# Antibody Fv variants against argininosuccinate lyase

Target, argininosuccinate lyase from Alphaproteobacteria: MRYGFAALLATVVASPALAEDLVFTLVNESSHTIVEMYVSPVEQEDWGENILTVEEVAPGTGGDVTIADGLDVCDYDIRLVSAEGGDTNVTQNLCEMTTLTVSD

Starting Fv, numbered sequentially along each chain: VH: EVQLVQSGAEVKKPGESLKISCKGSGYDFTNYIIGWVRQMPGKGLEWMGMIKPVVLYAYYSEKFKVQVTISADKSISTAYLQWSSLKASDTAMYYCARELLTFGDKSGYWGQGTLVTVSS VL: DIVMTQTPLSLSVTPGQPASISCRSSQSVLFSRGTNSLHWYLQKPGQSPQLLIYEASYRASGVPDRFSGSGSGTDFTLKISRVEAEDVGVYYCMQYRQKLSTFGQGTKVEIK

Computed backbone of the complex, before any changes:
């Protein structure tokens, strides 16, 4: 008996994401409850609109975020708003780094 | 302990170049914006610009965008402010500051300042 | 750019008396859920600026409770309930509603 299913492991040919949509995973390792998220290219002066589609991202949880702004850029500013007060700004190359971990 | 340590005071003549530094320690340098602030003698604080070290992107206020260059070297946790040709009007105190307010950091951190004197 | 305008630019106060400093922005600095993107700094003589109040109303670590901030949108106030000799310096408001921050002109507080 052979484990042939292991040998055929779907060769997942990940198509490169088109510049229009980027996906990253937010991991909230902070003690803060994230209630708003703003994502915009680093060259853009304005933050745009809140893109969080859930009510909150609780401490110790996370999820996928899709950026569908139609732009062909990689470097983004991300502003996160805490229910407990304050906000934080993070900059990331979302073409290369697909996980954003937020810590205290 | 988070610290921003700036290079020492400079006395220069008009037309000379200058590069001053701000070294960050006690935190992950690449994750925080470093801004540069000018204070002319007897005047208030002016935001000159900032650098985002994670992507090495520098953003300038309109007043300063052709006057100076802001850069960083991630390998030594250092941000820079640079003039190619100093003018007497560049005489000022220059501060670096780490972007404020992370979820866990409400203190704000400033360098000690670098006095630049430009005179004949 | 959002222009920050402080009044007064200079203030002489008898020790133990209150002081009040106004900061007005050319555009609202209210960002989201009632969060005002505005800080107050104090620069004591010969020192680097230090954070005093963040998000318009919260005291930074180690700041005495005689300092308070209030206001929303375009109009903000810093109050010192009883001015002490150590409170001498220049107070600045700063907005960070946009990615590019701007300072007010500063308010010099002196003791009479």
């Amino acid at each position: 008996m052979r484990y042939g299913f292991a040998a055929l492991l779907a060769t997942v040919v990940a198509s490169p994401a088109l510049a229009e949509d980027l996906v990253f995973t937010l991991v909230n390792e902070s003690s803060h409850t994230i209630v708003e998220m703003y994502v915009s290219p680093v060259e853009q002066e304005d933050w745009g609109e809140n893109i969080l589609t859930v009510e909150e991202v609780a401490p110790g949880t996370g999820g996928d975020v899709t950026i569908a702004d139609g732009l062909d850029v990689c470097d983004y500013d991300i502003r996160l708003v805490s229910a407990e007060g304050g906000d934080t700004n993070v900059t990331q190359n979302l073409c290369e780094m697909t996980t954003l971990t937020v810590s205290d | 302990e988070v610290q921003l340590v700036q290079s020492g005071a400079e006395v220069k003549k008009p037309g000379e170049s200058l590069k001053i530094s701000c070294k960050g320690s006690g935190y992950d340098f690449t994750n925080y914006i470093i801004g540069w602030v000018r204070q002319m003698p007897g005047k208030g604080l002016e935001w000159m610009g900032m650098i985002k070290p994670v992507v090495l992107y520098a953003y300038y206020s309109e007043k300063f965008k052709v006057q100076v260059t802001i850069s960083a070297d991630k390998s030594i946790s250092t941000a820079y402010l640079q003039w190619s040709s100093l003018k007497a009007s560049d005489t000022a105190m220059y501060y670096c500051a780490r972007e404020l307010l992370t979820f866990g950091d409400k203190s704000g951190y400033w360098g000690q300042g670098t006095l630049v004197t430009v005179s004949s | 750019d959002i222009v920050m305008t402080q009044t007064p630019l200079s203030l002489s106060v008898t020790p133990g008396q209150p002081a009040s400093i106004s900061c007005r922005s050319s555009q609202s600095v209210l960002f989201s859920r009632g969060t005002n993107s505005l800080h107050w700094y104090l620069q004591k003589p010969g020192q680097s600026p230090q954070l005093l109040i963040y998000e318009a109303s919260y005291r930074a670590s180690g700041v005495p409770d005689r300092f308070s901030g209030s206001g929303s949108g375009t109009d903000f106030t810093l109050k010192i309930s009883r001015v002490e000799a150590e409170d001498v310096g220049v107070y600045y408001c700063m907005q960070y509603r946009q990615k590019l921050s701007t300072f007010g002109q500063g308010t010099k507080v002196e003791i009479k």

All structures and shifts in binding described here are computed, not measured.

## VH Phe103Leu

How does VH Phe103Leu affect the predicted favourability of binding?

It is essentially unaffected, so the parent stays. In CDR-H3, phenylalanine lies against a largely hydrophobic target patch that includes Ile34, Leu80 and Val102. The smaller leucine loses these contacts but still touches target His32, Asp87 and Thr88. Its new backbone hydrogen bond to His32 may partly compensate.

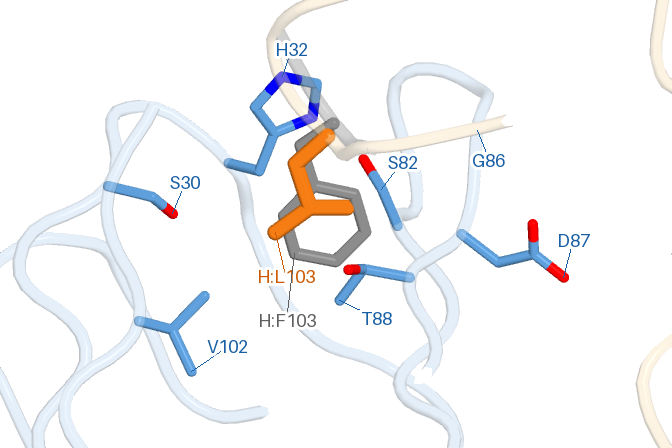
VH Phe103Leu, with the old side chain in gray, the new in orange and target residues including His32, Thr88 and Val102 in blue. The close-ups each come from a single predicted structure, whose polar contacts are dashed; the text counts only contacts that most of the models share.

## VL Lys99Leu

Is VL Lys99Leu predicted to improve on the parent?

No, it is a step backward. This CDR-L3 lysine forms a salt bridge with target Asp77 and hydrogen bonds to Ser40 and the backbone of Pro41 and Gln44. Leucine retains only the packing against target Glu45 and Trp47, which suggests that this acidic, oxygen-rich site needs a charged hydrogen-bond donor.

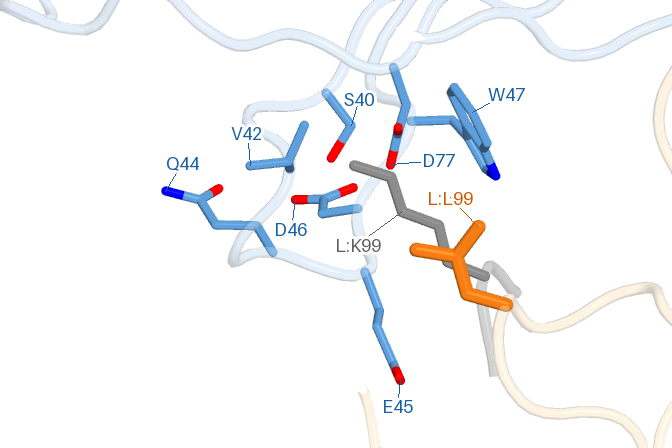
VL Lys99Leu beside target Ser40, Glu45, Trp47 and Asp77.

## VH Phe103Leu + VL Lys99Arg

Is modelled binding stronger or weaker with VH Phe103Leu + VL Lys99Arg?

Weaker. The leucine again covers less of the hydrophobic patch. Arginine preserves the salt bridge to target Asp77 but loses Trp47, and the neighbouring CDR-L3 backbone loses its hydrogen bonds to target Arg79. Since the leucine alone is neutral, the likelier cause is arginine, whose broader tip may fit less well.

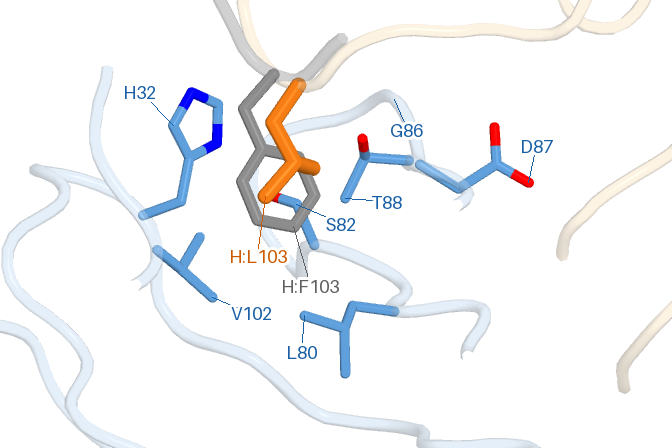
VH Phe103Leu beside target His32, Ser82, Asp87 and Thr88.

## VL Arg97Tyr

Does VL Arg97Tyr improve or worsen predicted binding?

It improves it, and this variant becomes the parent. Both residues bond to target Arg79 through the CDR-L3 backbone, so their direct contacts do not explain the gain. Removing a positive charge near Arg79 may help. Elsewhere, VH Tyr59 gains hydrogen bonds to the backbone of target Val42 and Gln44.

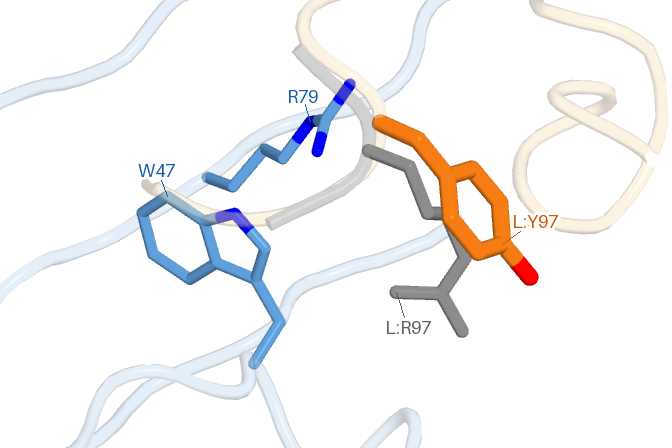
VL Arg97Tyr beside target Trp47 and Arg79.

## VL Thr35Ser + VL Lys99Pro

Is VL Thr35Ser + VL Lys99Pro expected to help, hurt or be neutral?

It hurts badly. Position 35 in CDR-L1 only grazes the target with either residue. Proline at VL 99 gives up the lysine's salt bridge and hydrogen bonds, leaving just a contact with target Glu45, and may also distort the loop. That loss probably dominates, although neither change is tested alone.

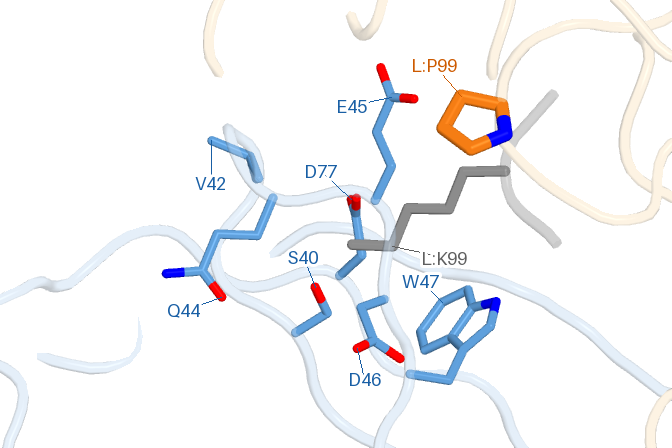
VL Lys99Pro beside target Ser40, Gln44, Glu45 and Asp77.

## VH Ile33Thr + VL Gly34Tyr

Which is predicted to bind more strongly, VH Ile33Thr + VL Gly34Tyr or the parent?

The variant appears stronger, and both changes carry forward. Neither residue at VH 33, in CDR-H1, makes lasting contact with the target. In CDR-L1, tyrosine reaches target Val35 and Val81, where glycine has no stable contact. Covering these hydrophobic strand residues is a plausible benefit, but the effects of the changes cannot be separated.

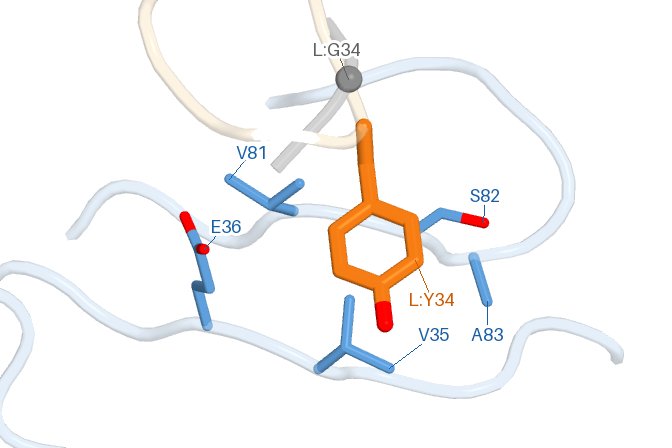
VL Gly34Tyr beside target Val35, Glu36 and Val81.

## VL Tyr34Arg + VL Lys99Arg

What happens to the computed favourability of binding with VL Tyr34Arg + VL Lys99Arg?

It goes down. Arginine at VL 34 still touches target Val35 and Val81, though a flexible, charged side chain may suit them less than a ring. At VL 99, arginine keeps the bridge to target Asp77 but loses packing against Gln44, Glu45 and Trp47. Either change could be responsible.

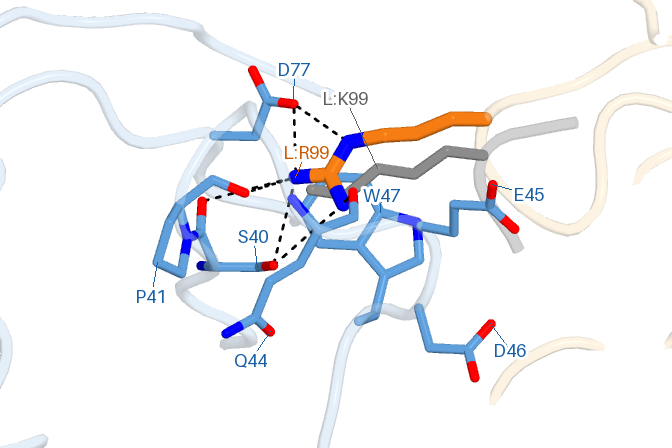
VL Lys99Arg beside target Ser40, Gln44, Trp47 and Asp77.

## VH Leu101Tyr + VL Leu100Gln

Is VH Leu101Tyr + VL Leu100Gln a predicted improvement on the parent?

Yes, and it becomes the new parent. In CDR-H3, the leucine's backbone bond to target Thr88 gives way to a tyrosine that rests on Thr88 and hydrogen-bonds to the backbone of Ser103. Neighbouring VH Thr102 and VH Phe103 gain hydrogen bonds too. The CDR-L3 glutamine loses its predecessor's contact with target Glu45, so the contacts point to tyrosine without isolating it.

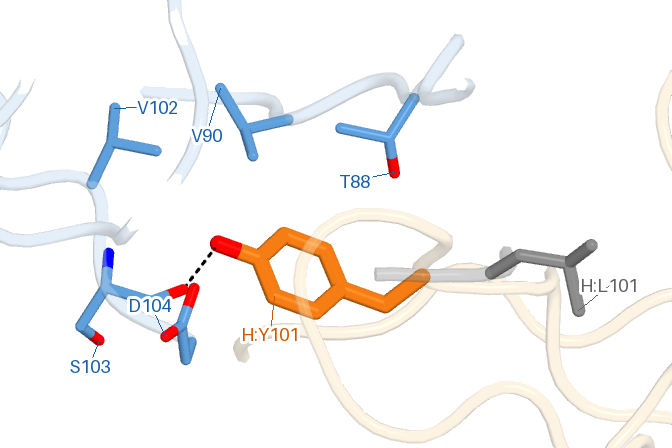
VH Leu101Tyr beside target Thr88, Val102 and Ser103.

## VH Phe103Leu in the current parent

Does VH Phe103Leu now make modelled binding stronger or weaker?

Neither; it is about equal, and phenylalanine stays. Leucine holds on to target His32 and Thr88, including the backbone bond to His32, while letting go of Ile34, Leu80, Ser82, Gly86 and Val102. The contacts do not explain why this costs so little.

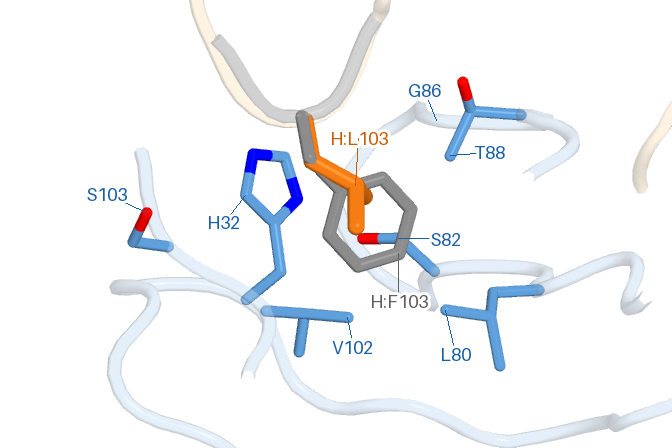
VH Phe103Leu beside target His32, Leu80, Thr88 and Val102.

## VH Tyr101Pro

Is VH Tyr101Pro expected to improve or worsen binding?

It worsens it. Proline makes a backbone hydrogen bond to target Thr88 but lacks the ring's packing there and its bond to Ser103. Hydrogen bonds from VH Thr102 and VL Thr35 to target Asp87 also disappear. This supports a role for the tyrosine, though proline's rigidity may carry its own cost.

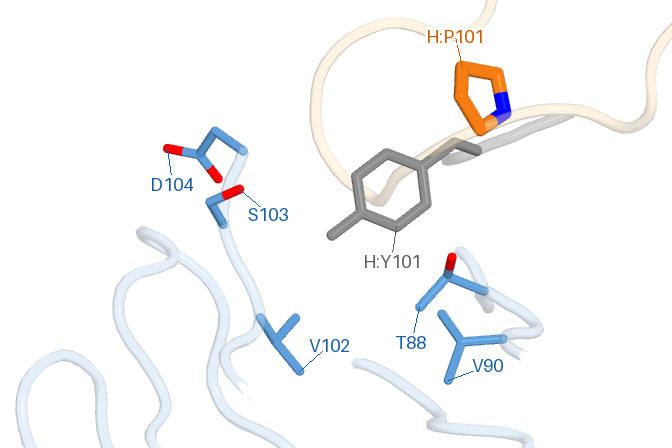
VH Tyr101Pro beside target Thr88, Val90 and Ser103.

## VH Gly104Leu + VL Ser37Trp

How does VH Gly104Leu + VL Ser37Trp rate in the predictions: helpful, harmful or neutral?

Very harmful. The CDR-H3 leucine presses against target Asp104, which glycine only brushes. In CDR-L1, tryptophan replaces serine's hydrogen bond to target Arg79 with packing on Arg79 and Asp87 and a bond to Asp87. Meanwhile, CDR-H3 loses its hydrogen bonds to target Ser103 and His32. Bulk at either position may push the loops out of place.

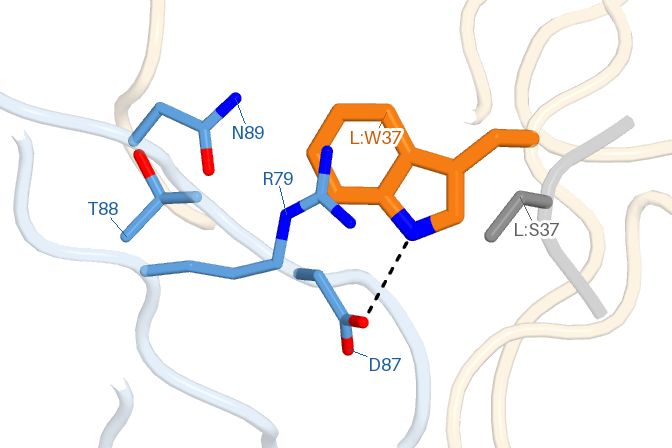
VL Ser37Trp beside target Arg79, Asp87, Thr88 and Asn89.

## VH Tyr57His + VL Lys99Arg

Between VH Tyr57His + VL Lys99Arg and the parent, which has the stronger computed binding?

The parent does. In CDR-H2, histidine keeps the tyrosine's contacts with target Val42 and Glu43. Arginine retains target Asp77 and Trp47 and adds a bond to the backbone of Asp46, but loses Glu45. VL Thr35 and VL Tyr96 also lose hydrogen bonds to target Asp87. The cause is uncertain, though every variant containing VL Lys99Arg fares worse than its parent.

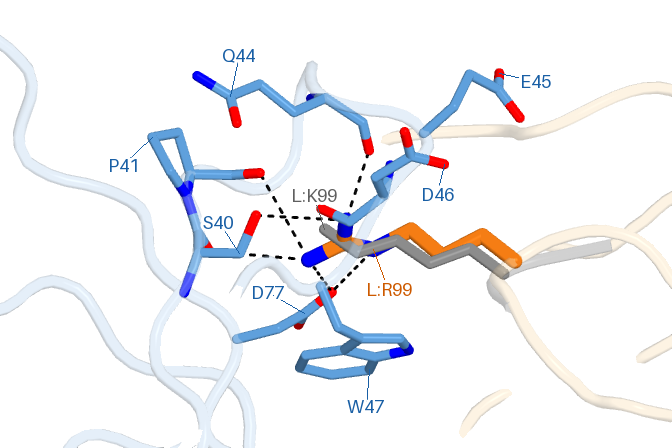
VL Lys99Arg beside target Glu45, Asp46, Trp47 and Asp77.

## VH Tyr57Asp + VH Tyr101Leu

How does the predicted favourability of binding respond to VH Tyr57Asp + VH Tyr101Leu?

It falls steeply. Aspartate loses the packing against target Val42 and Glu43 and sets a negative charge beside that glutamate. Leucine touches target Thr88 and Asn89 but loses the hydrogen bond to Ser103. Charge repulsion and the missing bond may both contribute.

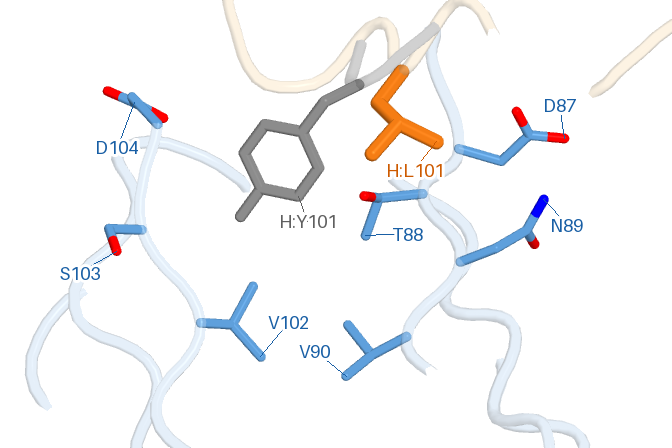
VH Tyr101Leu beside target Thr88, Asn89 and Ser103.

## VL Gln98Tyr

Do the predictions make VL Gln98Tyr an improvement on the parent?

No, they are roughly equal, and the parent stays. The CDR-L3 glutamine touches target Asp46 and bonds to the backbone of Trp47, whereas tyrosine only skims that loop. The glutamine's contacts therefore seem to add little.

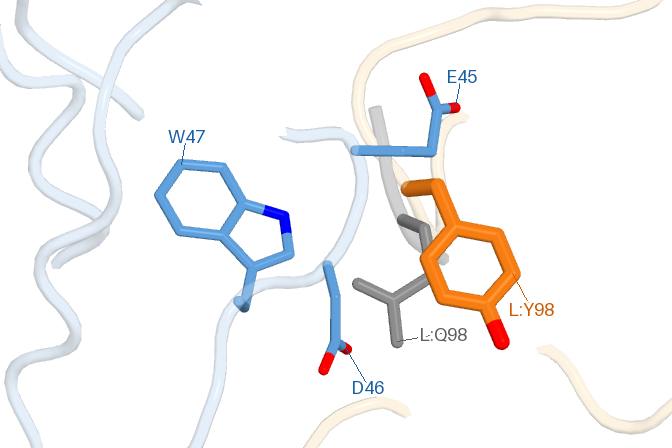
VL Gln98Tyr beside target Glu45, Asp46 and Trp47.

## VH Tyr59Arg

Which word fits the predicted binding of VH Tyr59Arg, stronger or weaker?

Neither; it is about equal, and the change is not kept. In this parent, the CDR-H2 tyrosine hardly reaches target Glu45. Arginine forms a salt bridge there and bonds to the backbone of target Val42 and Gln44. The cost of stripping water from these groups may cancel the gain.

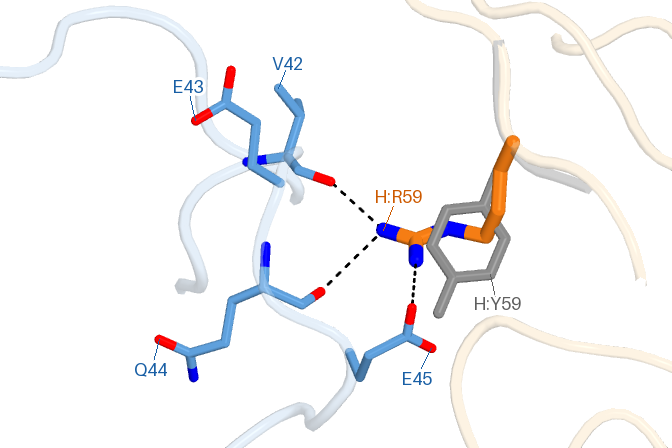
VH Tyr59Arg beside target Val42, Glu43, Gln44 and Glu45.

## VH Tyr57Asn + VL Glu55Asn

Does VH Tyr57Asn + VL Glu55Asn improve or worsen modelled binding?

Neither; it looks neutral, so the parent stays. Asparagine at VH 57 keeps target Val42 but loses Glu43. In CDR-L2, glutamate's bonds to the backbone of target Gly86 and Asp87 give way to asparagine's bond to the backbone of Gly85. Removing a negative charge near an acidic surface may offset the lost contacts.

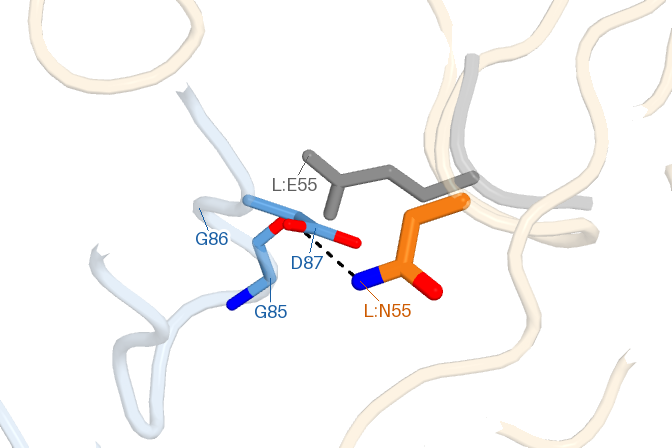
VL Glu55Asn beside target Gly85, Gly86 and Asp87.

## The best design and what the target wants

The best design carries VH Ile33Thr + VH Leu101Tyr + VL Gly34Tyr + VL Arg97Tyr + VL Leu100Gln. It is predicted to bind far better than the starting Fv, and its interface is modelled with confidence.

Its sequence: VH: EVQLVQSGAEVKKPGESLKISCKGSGYDFTNYTIGWVRQMPGKGLEWMGMIKPVVLYAYYSEKFKVQVTISADKSISTAYLQWSSLKASDTAMYYCARELYTFGDKSGYWGQGTLVTVSS VL: DIVMTQTPLSLSVTPGQPASISCRSSQSVLFSRYTNSLHWYLQKPGQSPQLLIYEASYRASGVPDRFSGSGSGTDFTLKISRVEAEDVGVYYCMQYYQKQSTFGQGTKVEIK

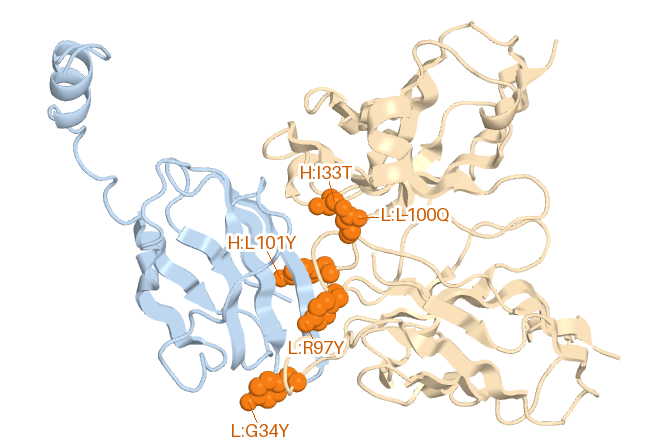
The final complex, with the target in pale blue, the binder in pale orange and side chains that differ from the start as orange spheres.

What does this target want from a binder?

The predictions favor lysine at VL 99, pairing with target Asp77 and donating hydrogen bonds around Ser40. They favor tyrosine at VH 101, between target Thr88 and Ser103, and tyrosine over arginine at VL 97. A ring at VL 34 over target Val35 and Val81 probably helps too. At VH 103, phenylalanine or leucine serves against target His32 and Thr88, while VH 59 and VL 98 tolerate the changes tried.

The predictions disfavor replacing VL Lys99, apparently even with arginine, and placing proline at VH 101. Paired changes also warn, less directly, against a negative charge at VH 57 and against enlarging VH Gly104 and VL Ser37 together.